# Tuning a minibinder against a bacterial dehydratase

The starting design is a 65-residue minibinder that lays a strand and a helix against its target, the (3R)-hydroxymyristoyl-[acyl-carrier-protein] dehydratase of Flavonifractor plautii.

Target sequence: MLDILPHREPMLFIDTVSRLVPGEEAVASFRARPELPCFAGHFPGTPVLPGVYTIEAAAQAADILMMTTERYAGKLPLFMGVREATFRRKILPGDTLEIHVSLLEEKTERAIAACRGQVFVEGVLAADLELRLAFR

Starting design: RVVIRIKRENGVLRMYADDIETREEAERVARRMRNFLVNYMRARAEVRIEEDEDGRYIVTARAVR

Co-folded model of the target and the binder:
Amino acid sequence: MLDILPHREPMLFIDTVSRLVPGEEAVASFRARPELPCFAGHFPGTPVLPGVYTIEAAAQAADILMMTTERYAGKLPLFMGVREATFRRKILPGDTLEIHVSLLEEKTERAIAACRGQVFVEGVLAADLELRLAFR
Amino acid sequence: RVVIRIKRENGVLRMYADDIETREEAERVARRMRNFLVNYMRARAEVRIEEDEDGRYIVTARAVR
């Protein structure tokens, strides 16, 4: 299930945020632990991180980016979708995703934002995403 | 421009920011950390503002069960 619910402990994928400038940019990490249940079924003999996990990790990084600003205090993020997603390489068990998120566009009075998410593994771009969020 | 870092250490989510010039800015950062931990993470937050030997501020926060 794609995790778009309000985050209860311990549903957070993100392991660290090494750099966060609220509402501007952030660099986060998520280790695709070999123990993740998805690897048994996706795919037997050839485990690969499902793209929805990559999208969820990037969405959480975008949530962190925007929810640390004062303008959305008291609101919760709603994941409105992915406008564009490019997956350039497989992400394997044990890989660490380095996730760069940045604010592309914001309509503050409507509490809507678009964020770019770029996911790197060992310095190589693995995914490039445009995420849409609303704050309620 | 204040930079925040976040780490999970021994199961505890912690937030850090340092090299903050004024108390006013430190208090703003503390509010951002508290709002994030309380509203987004649905946790209780312990937030501290400390002053280093150079008179600059350090803000730390942790999620409390």

The binder's first strand forms backbone hydrogen bonds with target Asp15, Val17 and Leu20, while its helix rests Phe36 and Tyr40 around target Met67. All structures and outcomes here are computed, with each mutation's effect inferred from a modelled interface rather than measured. Each variant is compared with the parent sequence, the best design so far, and its mutations are carried forward only where stated.

## The paired strand and the helix end

Binder Ile4 touches target Leu20 and Pro22. Which binds more strongly, the parent sequence or a variant changing isoleucine 4 to glutamine?

Prediction: The parent sequence. Glutamine keeps the backbone bond and packing with target Leu20 but loses Pro22, suggesting that this patch prefers a nonpolar side chain.

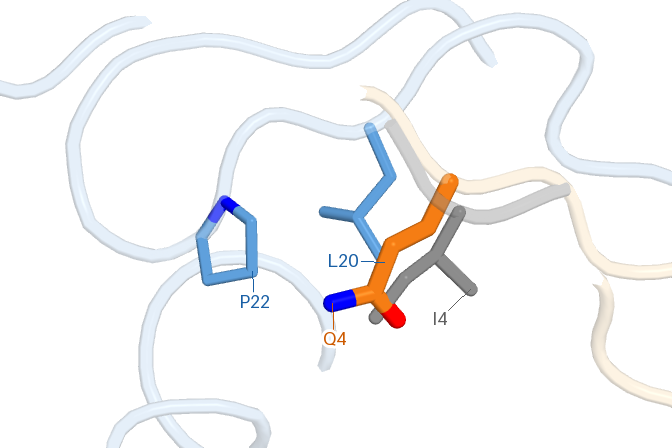
Isoleucine 4 (old, gray) to glutamine (new, orange), beside target Leu20 and Pro22 (blue). Only one of the repeated predictions is pictured each time, with dashes for its possible hydrogen bonds; the text follows the consensus of the predictions, so the two can differ.

Binder Arg5 grazes target Val17 and Ser18, and binder Arg42 lies near the like-charged target Arg8. Does changing arginine 5 to leucine and arginine 42 to phenylalanine improve, impair or maintain binding?

Prediction: It likely impairs binding. The leucine meets target Ser18 and the phenylalanine target Leu76, added contacts that do not explain the decline.

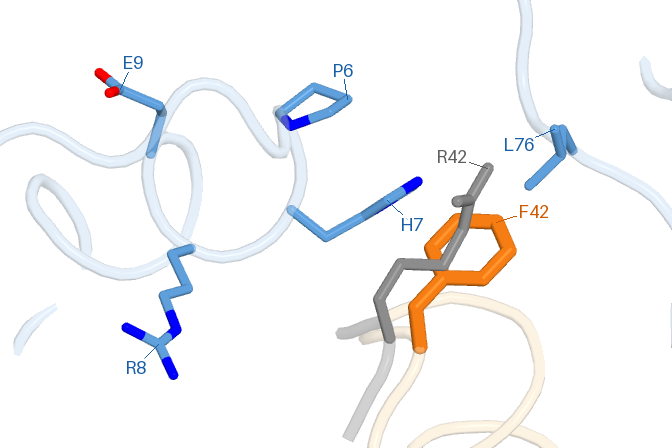
Arginine 42 to phenylalanine, with target Arg8 and Leu76.

Binder Ile4 and Ile6 pair with target Leu20 and Val17, respectively. Say we change isoleucine 4 to glutamate and isoleucine 6 to valine: gain, loss or no real change?

Prediction: A large loss, with no reliable placement of the binder. Adding charge while trimming nonpolar bulk may undermine the strand pairing.

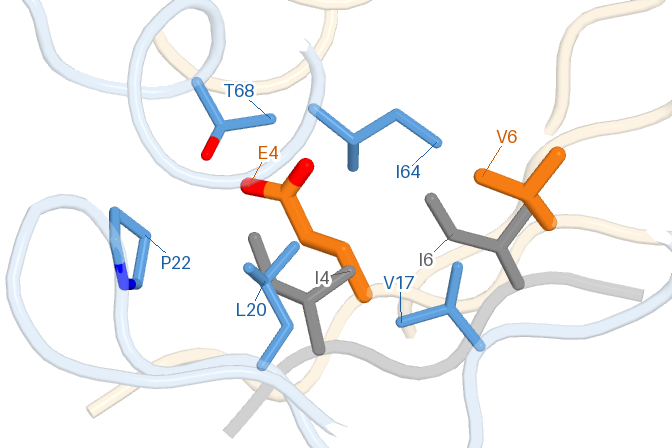
Isoleucine 4 to glutamate and isoleucine 6 to valine, with target Val17, Leu20 and Pro22.

Binder Met41, at the helix end, rests on target Leu12. Does methionine 41 to valine give the target a stronger partner?

Prediction: Yes, a far stronger one, and the mutation is kept. Valine only brushes target Pro10, but binder Leu13 and Phe36 now reach target Met11. Binder Arg32 trades target Thr68 for Glu70, and binder Arg8 loses its backbone bond to target Asp15. The shorter side chain may let the binder settle into a better fit.

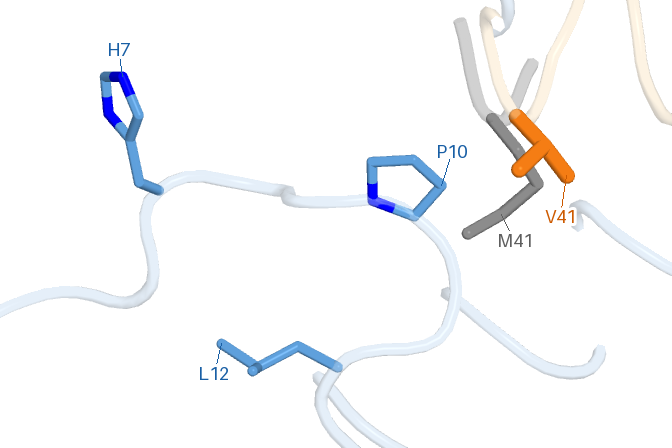
Methionine 41 to valine, with target Pro10 and Leu12.

## The N-terminus and the strands

Binder Arg1 touches target Val21, forms a salt bridge with target Glu25 and lies near target Arg19. How does arginine 1 to glutamate compare with the parent sequence in affinity?

Prediction: It falls far short. Glutamate bridges to target Arg19 instead, and binder Phe36 loses target Met11. The new charge pair may pull the binder out of position.

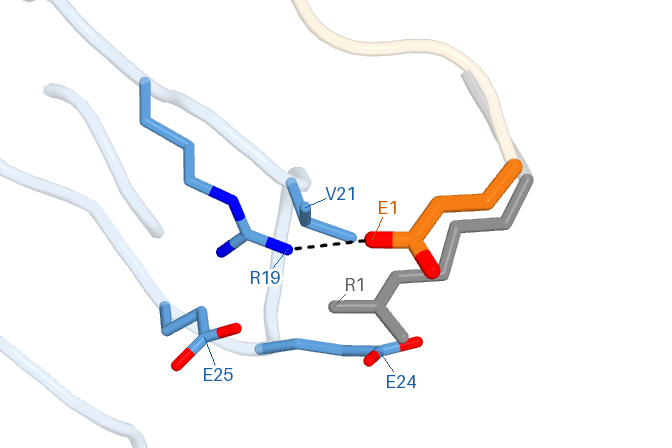
Arginine 1 to glutamate, with target Arg19 and Glu25.

Binder Val3 touches target Arg19, while binder Tyr40 sits against target Pro10, Met67 and Pro77 and hydrogen-bonds to Asp63. What is the verdict on valine 3 to tyrosine with tyrosine 40 to lysine?

Prediction: Highly detrimental, and no dependable pose emerges. Losing the well-packed ring is a plausible cause, though the bulkier position 3 could contribute.

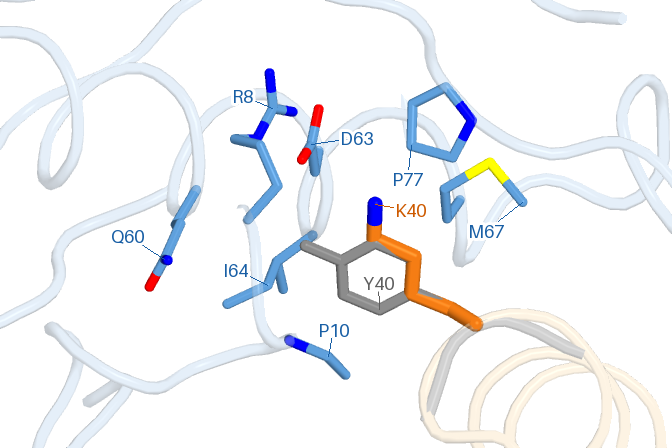
Tyrosine 40 to lysine, overlaid on the earlier pose, with target Asp63 and Met67.

Binder Arg5 lightly contacts target Val17 and Ser18. Which binds more strongly, the arginine 5 to glutamine variant or the parent sequence?

Prediction: Neither; they look equivalent. Glutamine makes the same glancing contacts, so the charge seems dispensable.

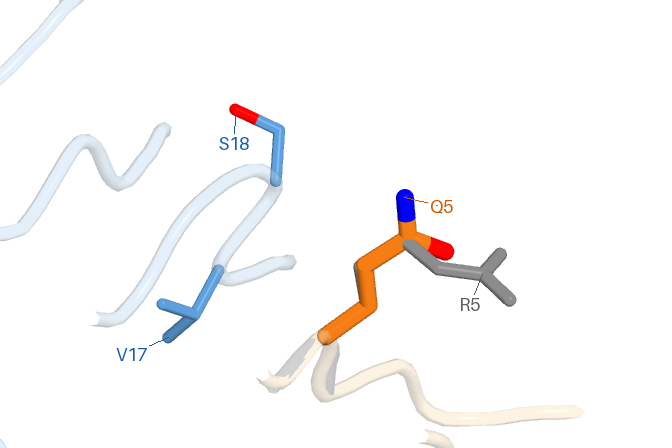
Arginine 5 to glutamine, with target Val17 and Ser18.

Binder Leu13, on the second strand, leans on target Met11. Does leucine 13 to tyrosine improve, impair or maintain binding?

Prediction: It likely impairs binding. Tyrosine touches the same methionine, so the contacts offer no clear reason; its larger, more polar ring may fit less well.

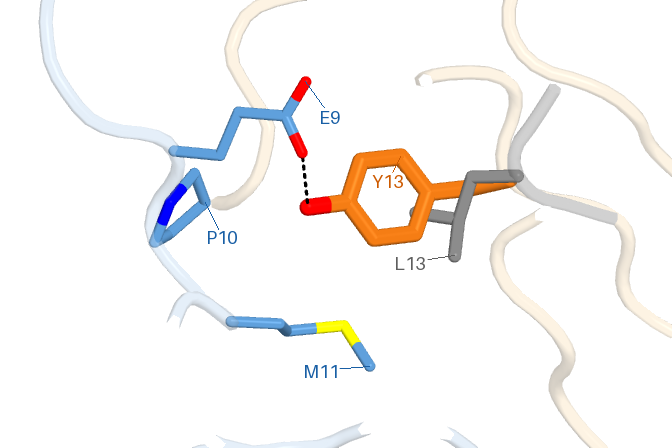
Leucine 13 to tyrosine, with target Pro10 and Met11.

## Along the helix and its neighbours

Binder Ile4 covers target Leu20 and Pro22, and binder Arg31 forms a salt bridge with target Glu70. Say we change isoleucine 4 to alanine and arginine 31 to leucine: gain, loss or no real change?

Prediction: A large loss, leaving the binder's position uncertain. The pair probably weakens both strand packing and charge pairing, and their shares cannot be separated.

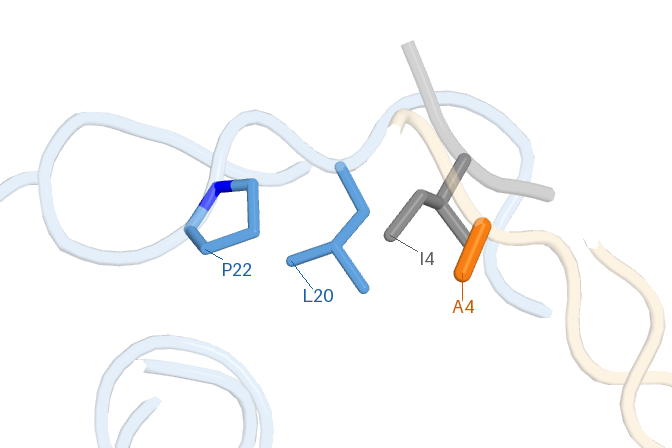
Isoleucine 4 to alanine, with target Leu20 and Pro22.

Binder Asn35 touches target Ala73. Does asparagine 35 to phenylalanine make a stronger partner?

Prediction: No, a far weaker one. The ring reaches target Met67, Gly74, Lys75 and Leu76, but binder Leu13 and Phe36 leave target Met11, and the salt bridge to target Glu70 breaks. The added bulk seems to lever the binder away from more useful contacts.

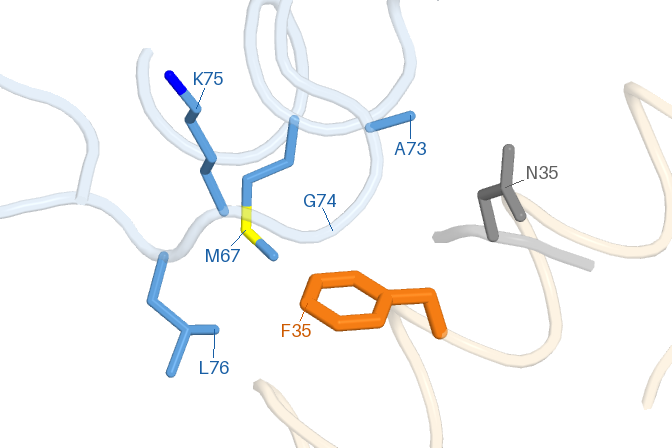
Asparagine 35 to phenylalanine, with target Met67, Ala73 and Leu76.

Binder Arg1 pairs with target Glu25 near Arg19, and binder Arg32 touches target Pro22 and Glu70. How does arginine 1 to lysine with arginine 32 to isoleucine compare with the parent sequence in affinity?

Prediction: It outperforms the parent sequence, and both mutations are kept. Lysine forms a salt bridge with target Glu24, clear of Arg19, while isoleucine packs against target Thr68 and Glu70. Less repulsion, better helix packing or both could be responsible.

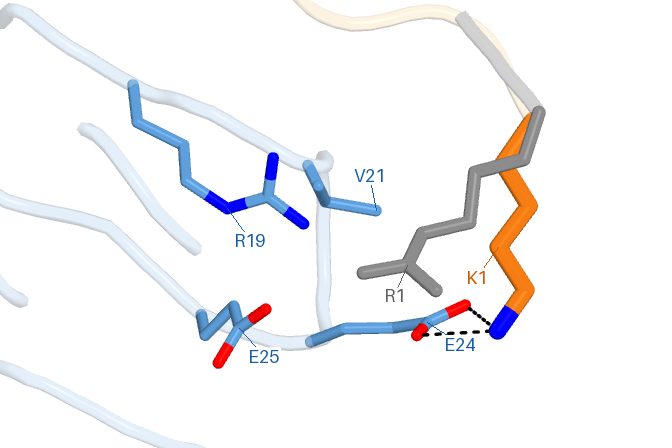
Arginine 1 to lysine, with target Arg19, Glu24 and Glu25.

Binder Ile6 pairs with target Val17, and binder Asn39 touches target Gly74. What is the verdict on isoleucine 6 to alanine with asparagine 39 to phenylalanine?

Prediction: Detrimental. Both positions keep their partners, leaving the cause unclear, though alanine offers less surface to bury.

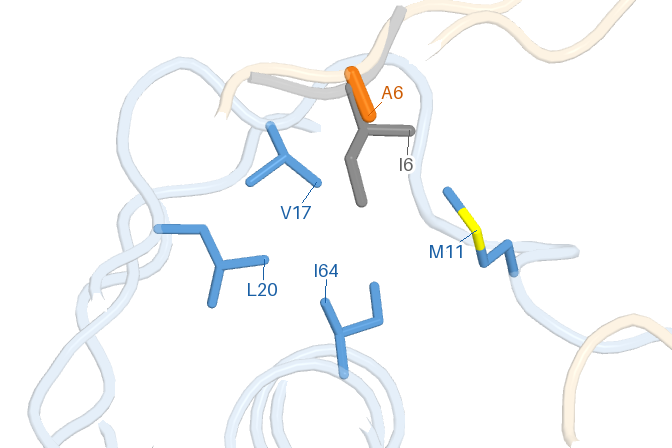
Isoleucine 6 to alanine, with target Val17 and Ile64.

Binder Arg8 hydrogen-bonds to the backbone of target Met11, and binder Tyr40 to target Asp63. Which binds more strongly, the parent sequence or a variant changing arginine 8 to lysine and tyrosine 40 to leucine?

Prediction: The parent sequence. Lysine adds a bond to the backbone of target Ile14, and leucine still touches target Pro10, Met67 and Pro77. The lost hydrogen bond to target Asp63 may outweigh the additions.

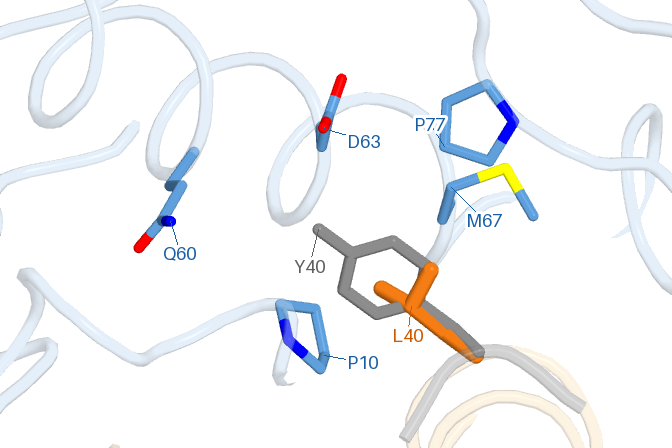
Tyrosine 40 to leucine, with target Asp63, Met67 and Pro77.

## The rim and the centre

Binder Val2 skims target Leu20, Val21 and Pro22. Does valine 2 to tyrosine improve, impair or maintain binding?

Prediction: It likely impairs binding severely. Tyrosine takes over target Pro22 from binder Ile4, and binder Lys1 loses its salt bridge. The ring apparently makes room by displacing its neighbours.

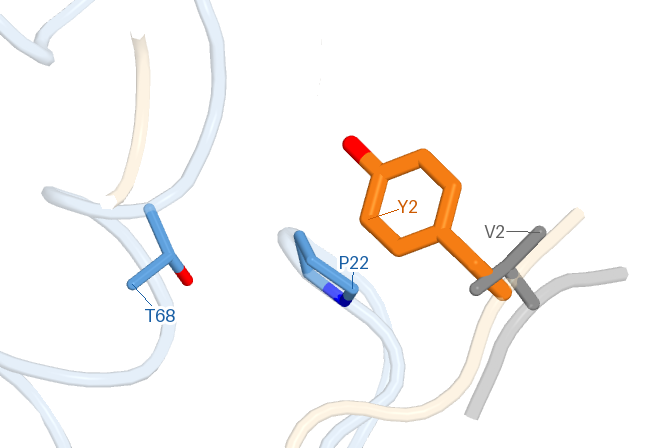
Valine 2 to tyrosine, with target Pro22 and Thr68.

Binder Leu13 and Phe36 share target Met11, and the phenylalanine also covers target Ile64, Met67 and Thr68. Say we change leucine 13 to alanine and phenylalanine 36 to aspartate: gain, loss or no real change?

Prediction: A large loss, with no convincing bound arrangement. Together the mutations probably strip away packing and put a charge against a mostly nonpolar surface.

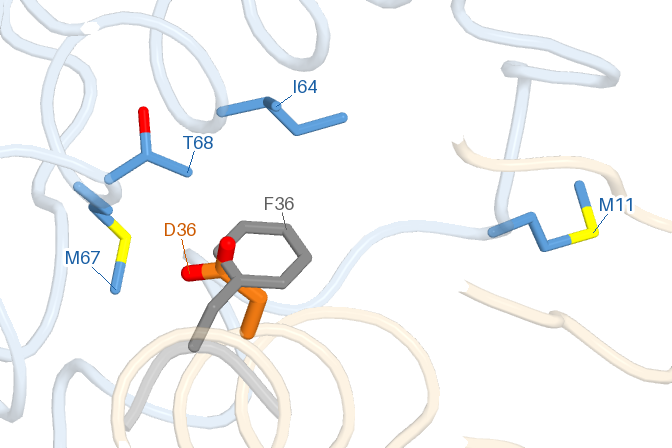
Phenylalanine 36 to aspartate, with target Met11, Ile64 and Met67.

Binder Val12, on the second strand, has no consistent target contact. Does valine 12 to isoleucine make a stronger partner?

Prediction: No, an equivalent one. Isoleucine also finds no steady partner, which probably explains why little changes.

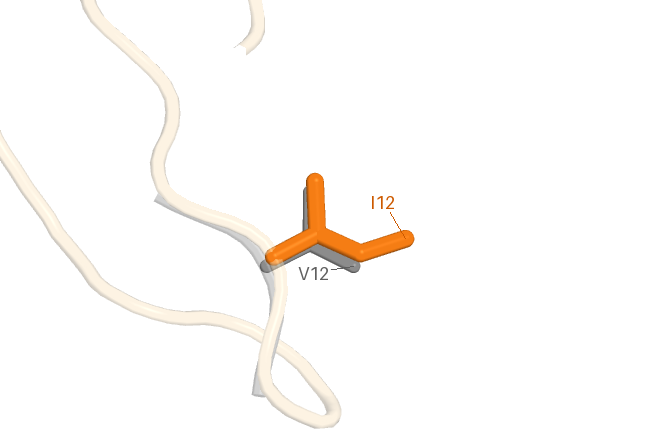
Valine 12 to isoleucine, with no target residue close enough to draw.

## The whole interface

The best design changes methionine 41 to valine, arginine 1 to lysine and arginine 32 to isoleucine. It has a confidently modelled interface and is predicted to bind far better than the starting design.

Final design: KVVIRIKRENGVLRMYADDIETREEAERVARIMRNFLVNYVRARAEVRIEEDEDGRYIVTARAVR

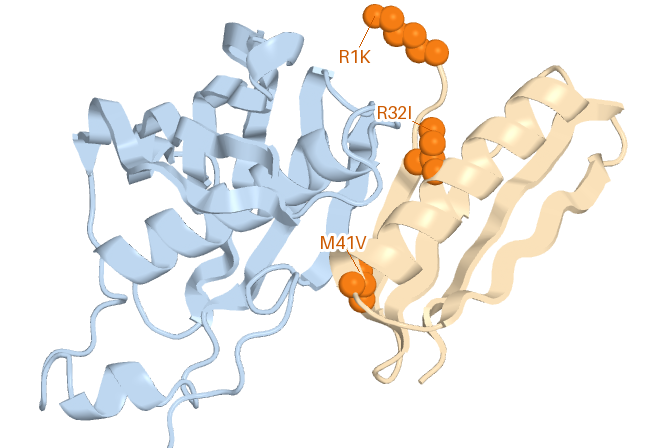
The final complex, with the target pale blue, the binder pale orange and the mutated side chains as orange spheres.

The predictions favor a binder strand paired with target Val17 and Leu20 and carrying sizeable nonpolar side chains, as Ile4 and Ile6 do. They favor binder Leu13 and Phe36 around target Met11, and Tyr40, whose ring packs while it hydrogen-bonds to target Asp63. Binder position 41 does better with compact valine than with methionine.

At the edges, the favored design sets binder Lys1 and Arg31 against target Glu24 and Glu70, with binder Ile32 on target Thr68, though support for these residues, as for Ile6, Phe36 and Tyr40, comes from paired mutations. Binder positions 5 and 12 tolerate mild changes. The predictions argue against negative charge at binder position 1, polar replacements in the nonpolar patches, and aromatic rings at positions 2, 13 and 35. A new contact is a poor trade when it displaces the ones holding the binder in place.